# Fitting a minibinder to an Activator of Hsp90 ATPase-like protein

The binder covers a mixed surface of helices, strands and loops, where acidic side chains lie among aromatic, aliphatic and basic ones. The target is an Activator of Hsp90 ATPase-like protein from Chitinophagaceae, possibly a single domain of it.

Target sequence: MNTVERDIPIDAPVEKIWQVLTDAAYINLWDDVPGSFTDSKLSLGSKLIWDLEDGHQSSITVTVFEPESELRTDLYVTRWPSPPSAYDIAYHYRIINRQNQTVLKITVGDFEALGDKAPNYVEASEEFLQAAGDKIKELAEARA

The 67-residue minibinder meets it mainly through helix 4, with salt bridges from helices 1 and 2.

Starting binder: MSERDRRRAEALARMRALHDELRRERDEAAGEILLAFAREVRDMPAVKRNPSDFAYLLRWLFYLIYQ

Structure prediction before any mutation:
């Protein structure tokens, strides 16, 4: 199993955390939003596409969208050897109440289907979770 | 071209040049070396305040790993 996970306690209203996760202007502070994505917010079926080279693309697609609760974006890279249906690789964001504390759980993976390359994706995703998670917390807890 | 766009273009060009060299040498640690470069970019003051440049480079890294 090749997944990474981080639990981030956030002292902010669930509505604000959800806004930071789904508003494109906020997303562009902790992740990247490609210029071709012109909506102000994510919704179910939203697709962010990065054009790379030689016609290759990376994309994330919103496949779970439960307001103030759960966001899942499925990752695909056209260089990968199998079609999208062969993979179960995603960024998964869950807002959880745990003993009077709001926790954002972020899970990335599972990269196992990428074989001998999986460790590189795991390590890169650990770095992403650290940087993006810290920024999401900062943005959600910021006073207006 | 914004300063962010120029910064991203420069970092990407350096990452791609490193990747091309590692491929020619068939270096099996290429993925680890490219990630270390991406971390150096992340830790630059301008990028550290807004990690979206790092996330942008990771989109390219995920593609380059499978070359």
């Amino acid at each position: 199993m090749n997944t990474v996970e981080r639990d981030i306690p956030i002292d902010a209203p669930v509505e604000k955390i959800w806004q930071v996760l789904t508003d494109a202007a906020y997303i562009n502070l902790w992740d990247d939003v490609p210029g071709s994505f012109t909506d102000s917010k994510l919704s179910l079926g939203s697709k962010l596409i990065w054009d790379l080279e030689d016609g290759h693309q990376s994309s994330i697609t919103v496949t779970v969208f439960e307001p103030e609760s759960e966001l899942r974006t499925d990752l695909y890279v056209t260089r990968w050897p199998s079609p999208p249906s062969a993979y179960d690789i995603a960024y998964h964001y869950r807002i959880i109440n745990r003993q009077n504390q709001t926790v954002l759980k972020i899970t990335v993976g599972d990269f196992e289907a990428l074989g001998d390359k999986a460790p590189n994706y795991v390590e890169a995703s650990e770095e992403f979770l650290q940087a993006a998670g810290d920024k999401i917390k900062e943005l959600a807890e910021a006073r207006a | 071209m914004s300063e962010r766009d120029r910064r991203r273009a420069e970092a990407l060009a350096r990452m791609r040049a490193l990747h091309d060299e590692l491929r020619r040498e068939r270096d099996e640690a290429a993925g680890e070396i490219l990630l270390a470069f991406a971390r150096e970019v992340r830790d630059m003051p301008a990028v550290k305040r807004n990690p979206s440049d790092f996330a942008y480079l990771l989109r390219w890294l995920f593609y380059l790993i499978y070359q």

Every structure here, like every gain, loss or lack of change, is estimated by computation rather than measured. Each round edits the running best, initially the starting binder.

## Helix 4 and its supports

Round 1. What does R49S+N50S+Y56F do?

Result: Predicted affinity falls. The serines give up a backbone hydrogen bond to target K135 and contact with target L29, while F56 still rests against target D32. The lost contacts may be responsible, but no edit is tested alone.

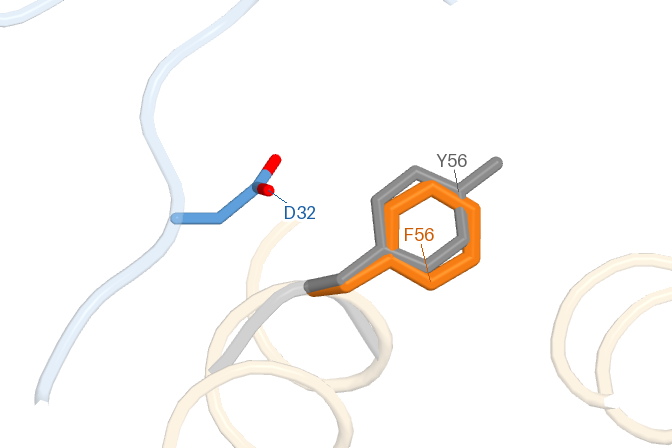
Y56F beside target D32, with the old side chain gray, the new one orange and the target blue. Each close-up shows one of several predicted models, with close polar atoms joined by dashes; some don't hold up in repeat predictions, and the text doesn't count them.

Round 2. How does I65V fare near the end of helix 4?

Result: Predicted affinity holds about steady, and I65 stays. Valine keeps target N120 and Y121 but misses K117, so isoleucine's extra carbon seems to add little.

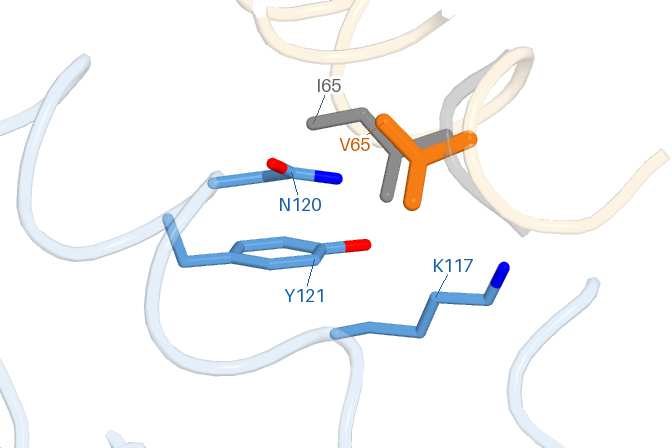
I65V with target K117, N120 and Y121.

Round 3. What follows from R4Y in helix 1?

Result: A large predicted loss. R4 only grazes target N28, yet the variant cannot be placed reliably on the target. The contacts do not explain this.

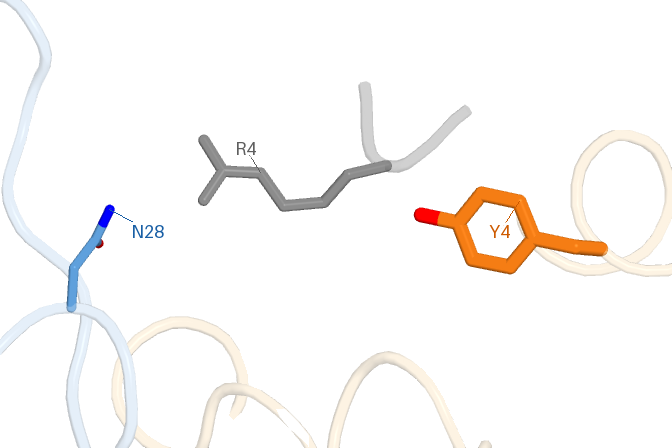
R4Y near target N28, with the variant laid onto the earlier pose.

Round 4. What is the effect of R16K+R59I+F62L?

Result: The set is predicted to destabilize the complex greatly, and its binding position is uncertain. Beforehand, R16 and R59 form salt bridges with target E53 and D31 respectively, and F62 nestles against target L75, Y121 and A124. Isoleucine cannot pair with an acid, which may contribute.

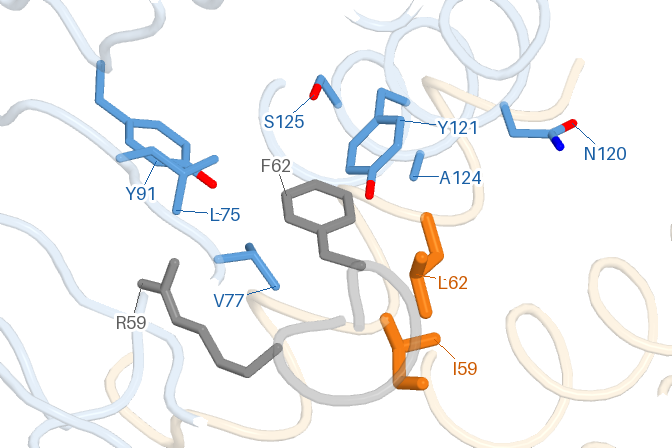
F62L and R59I overlaid on the earlier pose, near target L75, Y91, Y121 and A124.

## The two ends of helix 4

Round 5. How does A11N+Y66A+Q67D compare?

Result: A predicted gain, and all three edits carry forward. N11 makes no lasting target contact. A66 surrenders tyrosine's broad packing and keeps only target R79. D67 turns a hydrogen bond with that arginine into a salt bridge, and both I65 and D67 gain backbone hydrogen bonds to target K117. These polar gains may outweigh the lost packing.

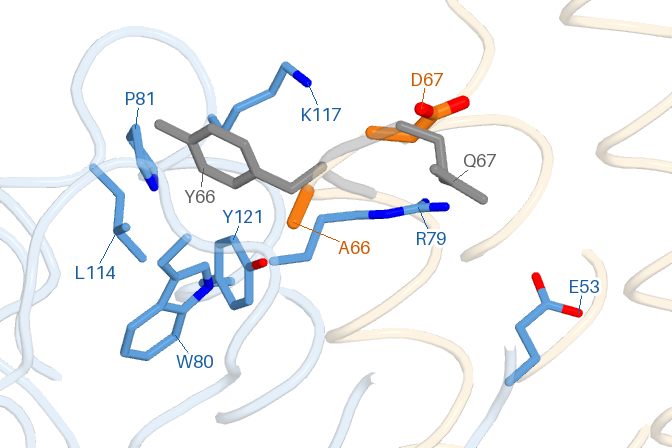
Y66A and Q67D with target R79, W80, K117 and Y121.

Round 6. What happens with P51W at the start of helix 4?

Result: It is expected to hurt. Tryptophan touches target A131 and K135 as proline does, but binder S52 loses its hydrogen bond to target N28 and its contact with L29. The bulkier ring may shift the helix's first turn.

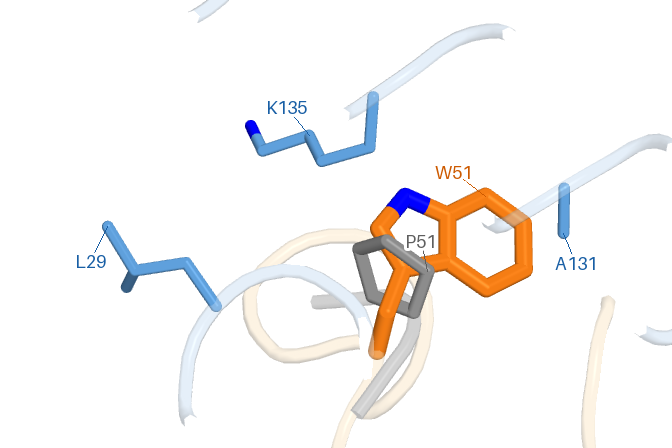
P51W with target L29, A131 and K135.

Round 7. Where does R49Y+F54K+D67I lead?

Result: Predicted affinity falls sharply. Y49 finds no steady partner, I67 loses the salt bridge to target R79, and K54 touches target A131 instead of E127. Binder R39 also loses its bridge to E127. Either broken charge pair could matter.

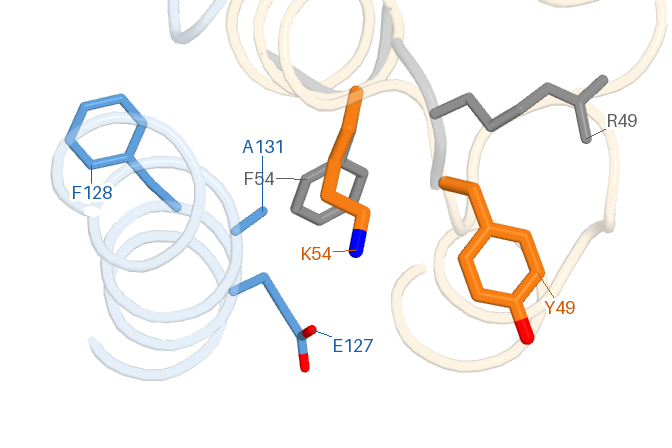
F54K and R49Y with target E127, F128 and A131.

Round 8. And F54R by itself?

Result: The predicted loss is large. R54 forms a salt bridge with target E127, but binder R39 again loses its own, and binder L35 leaves target A124. A positive side chain at 54 seems to compete for an acid that already has partners.

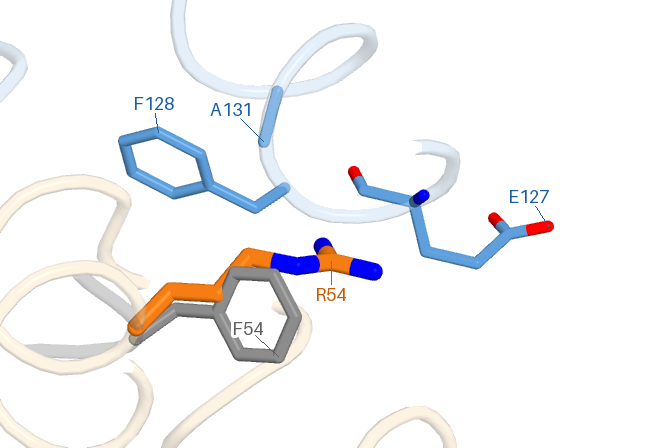
F54R with target E127, F128 and A131.

## The central face and its edges

Round 9. What comes of R39N+L58Y+A66Q?

Result: The combination is predicted to destabilize the complex. Neutral N39 forfeits salt bridges to target E123 and E127, and Y58 trades target F128 for A124 and E127. Q66 reaches target W80 and hydrogen-bonds to Y121, apparently without making up the difference.

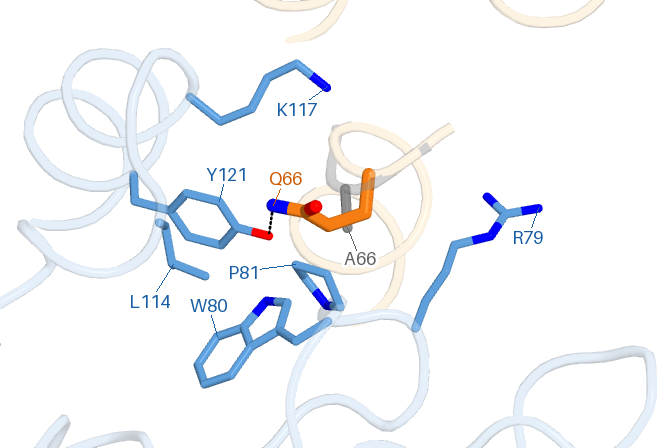
A66Q with target R79, W80 and Y121.

Round 10. How does W60F+Y63S+A66E do?

Result: A predicted loss. F60 lets go of target E53, and S63 loses target E53 and H56, suggesting that the smaller side chains cover these strand residues poorly. E66 reaches target W80 and Y121, but, as in round 9, binder D67 loses its backbone hydrogen bond to target K117.

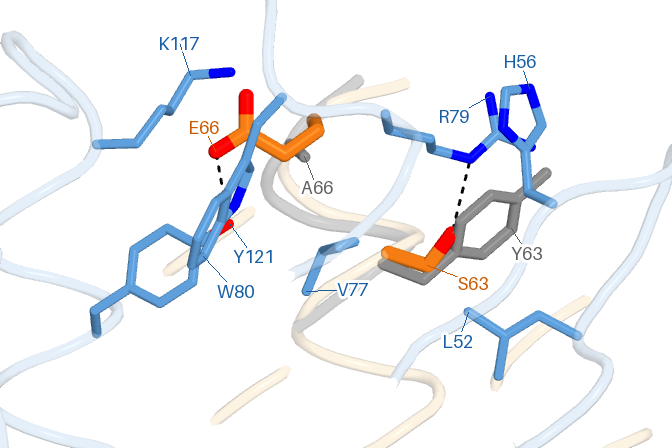
Y63S and A66E with target L52, H56, R79, W80 and Y121.

Round 11. What about R8H+W60Y+L64Y?

Result: These edits are expected to hurt badly. H8 lacks arginine's salt bridge to target D32, and Y60 swaps contact with target E53 for a hydrogen bond to the target's D51 backbone. Y64 hydrogen-bonds to E53, while binder Y63 loses its side-chain bonds to target E53 and R79. No single edit can be blamed.

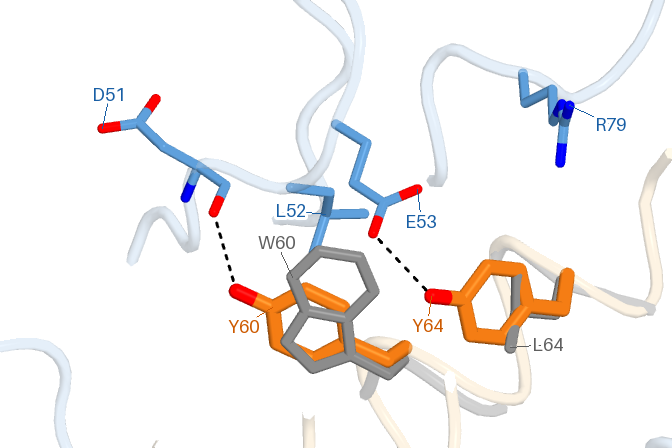
W60Y and L64Y with target D51, L52, E53 and R79.

Round 12. How does the design respond to F54L+L58M+Y63F?

Result: Little change is predicted, so the running best stands. L54 only brushes the target, and M58 lies against target A124 and E127. F63 loses the hydroxyl's hydrogen bonds but keeps the ring's packing and adds target V77, suggesting that the ring matters more.

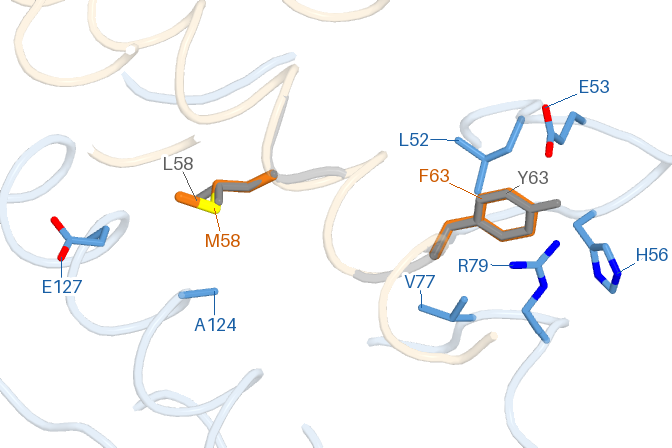
Y63F and L58M with target L52, H56, V77, A124 and E127.

Round 13. What does F62L do alone?

Result: It is predicted to be roughly neutral, and F62 stays. Leucine loses target L75 and A124 but keeps the packing and backbone hydrogen bond with Y121. The loss in round 4 therefore probably involves R16K, R59I or both.

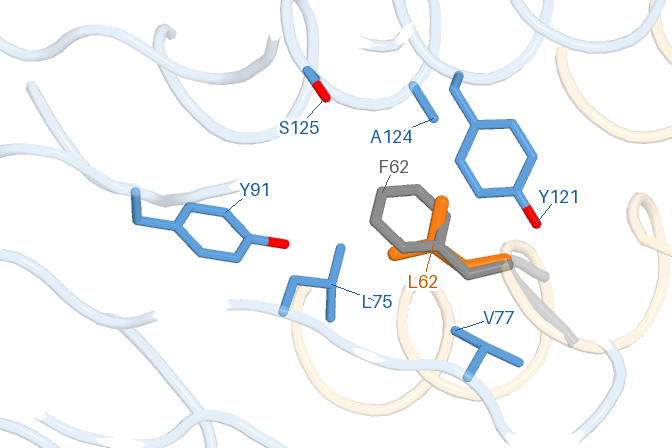
F62L with target L75, Y121 and A124.

Round 14. What follows from S52A+A55Q+F62Y?

Result: Predicted affinity falls steeply. A52 loses serine's hydrogen bond to target N28. Q55 adds hydrogen bonds to the target backbone at W30 and F128, and Y62 to target Y91 and S125. Fitting larger polar groups into the interface may cost more than these bonds repay.

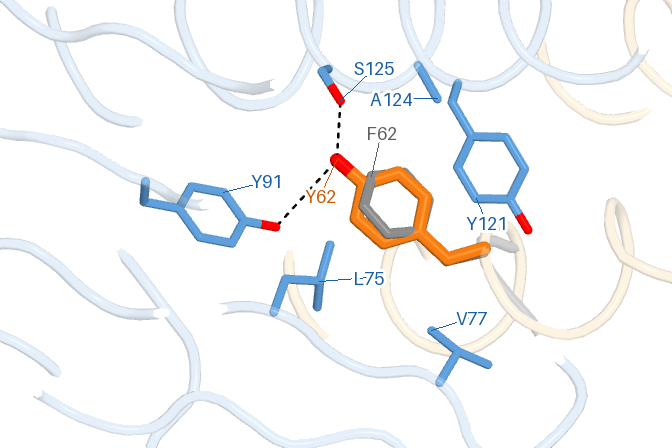
F62Y with target L75, Y91, Y121 and S125.

## Around target E53 and D32

Round 15. How does L64Y fare on its own?

Result: Predicted affinity rises, and Y64 joins the running best. Leucine merely skims target R79, whereas tyrosine lies against target E53 and hydrogen-bonds to it in place of binder Y63. Its longer reach and hydroxyl plausibly suit this acid. Round 11's loss thus likely involves R8H, W60Y or both.

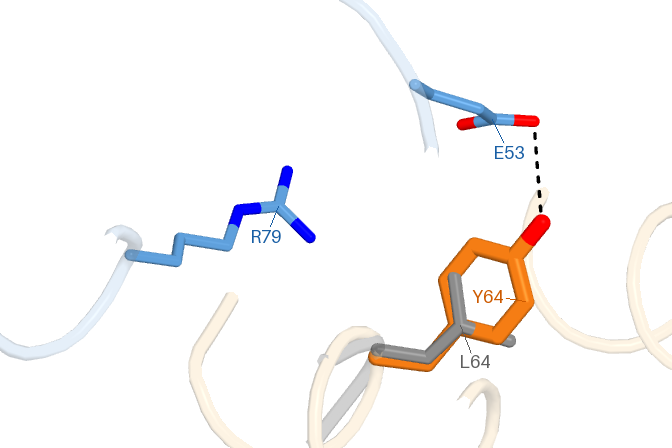
L64Y with target E53 and R79.

Round 16. What is the effect of R26G+A29R+Y56W?

Result: The set is predicted to stabilize the complex and is kept. Binder loop positions 26 and 29 make no lasting target contact before or after. W56 rests against target D32 as tyrosine does, and binder S52 gains a hydrogen bond to the target's D31 backbone. The benefit could come from the larger ring or the altered loop.

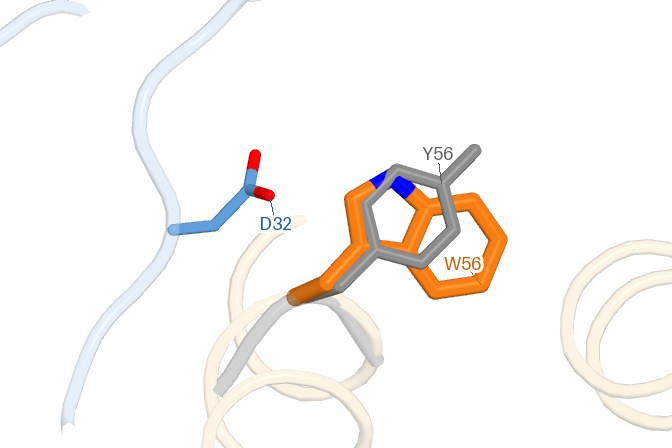
Y56W beside target D32.

Round 17. What happens with S52Q?

Result: No appreciable change is predicted, and S52 stays. Glutamine gives up the hydrogen bonds to the target backbone but lies against target N28, L29 and D31, which may compensate.

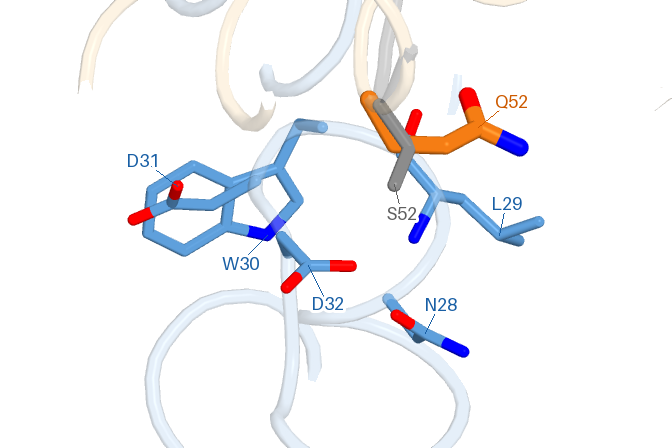
S52Q with target N28, L29 and D31.

## What this surface wants

The best design comes from round 16 and carries A11N+R26G+A29R+Y56W+L64Y+Y66A+Q67D. It shows a large predicted gain over the start, with a confidently modelled interface.

Final binder: MSERDRRRAENLARMRALHDELRREGDERAGEILLAFAREVRDMPAVKRNPSDFAWLLRWLFYYIAD

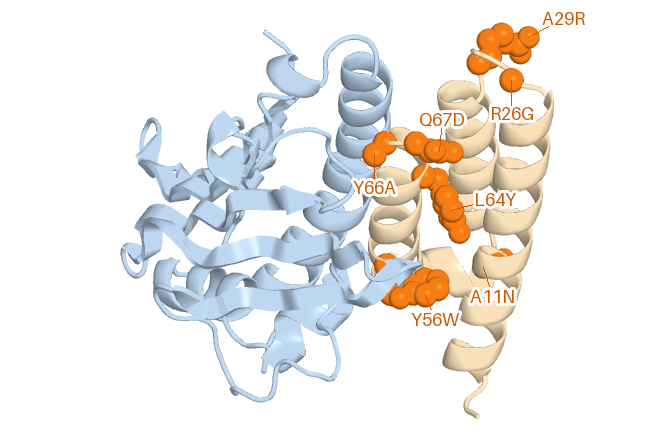
The final complex, with the target pale blue, the binder pale orange and the changed side chains as orange spheres.

The predictions favor a largely hydrophobic helix 4 with arginines placed against the target's acids. Binder R8 pairs with target D32, R16 with E53, R59 with D31, R39 with E123 and E127, and R42 with E127. Every round that replaces one of these arginines brings a predicted loss, though always alongside other edits.

Along helix 4, they favor proline at 51, nonpolar side chains at 54, 58, 62 and 65, a ring at 63, and tyrosine at 64 facing target E53. Combined edits also support, less directly, a small residue at 55, tryptophans at 56 and 60, and alanine at 66 followed by aspartate near target R79.

They disfavor positive charge at binder position 54, tryptophan at 51 and tyrosine at 4, and perhaps larger polar groups at 55 and 62. A new salt bridge or hydrogen bond should be weighed against the contacts it displaces.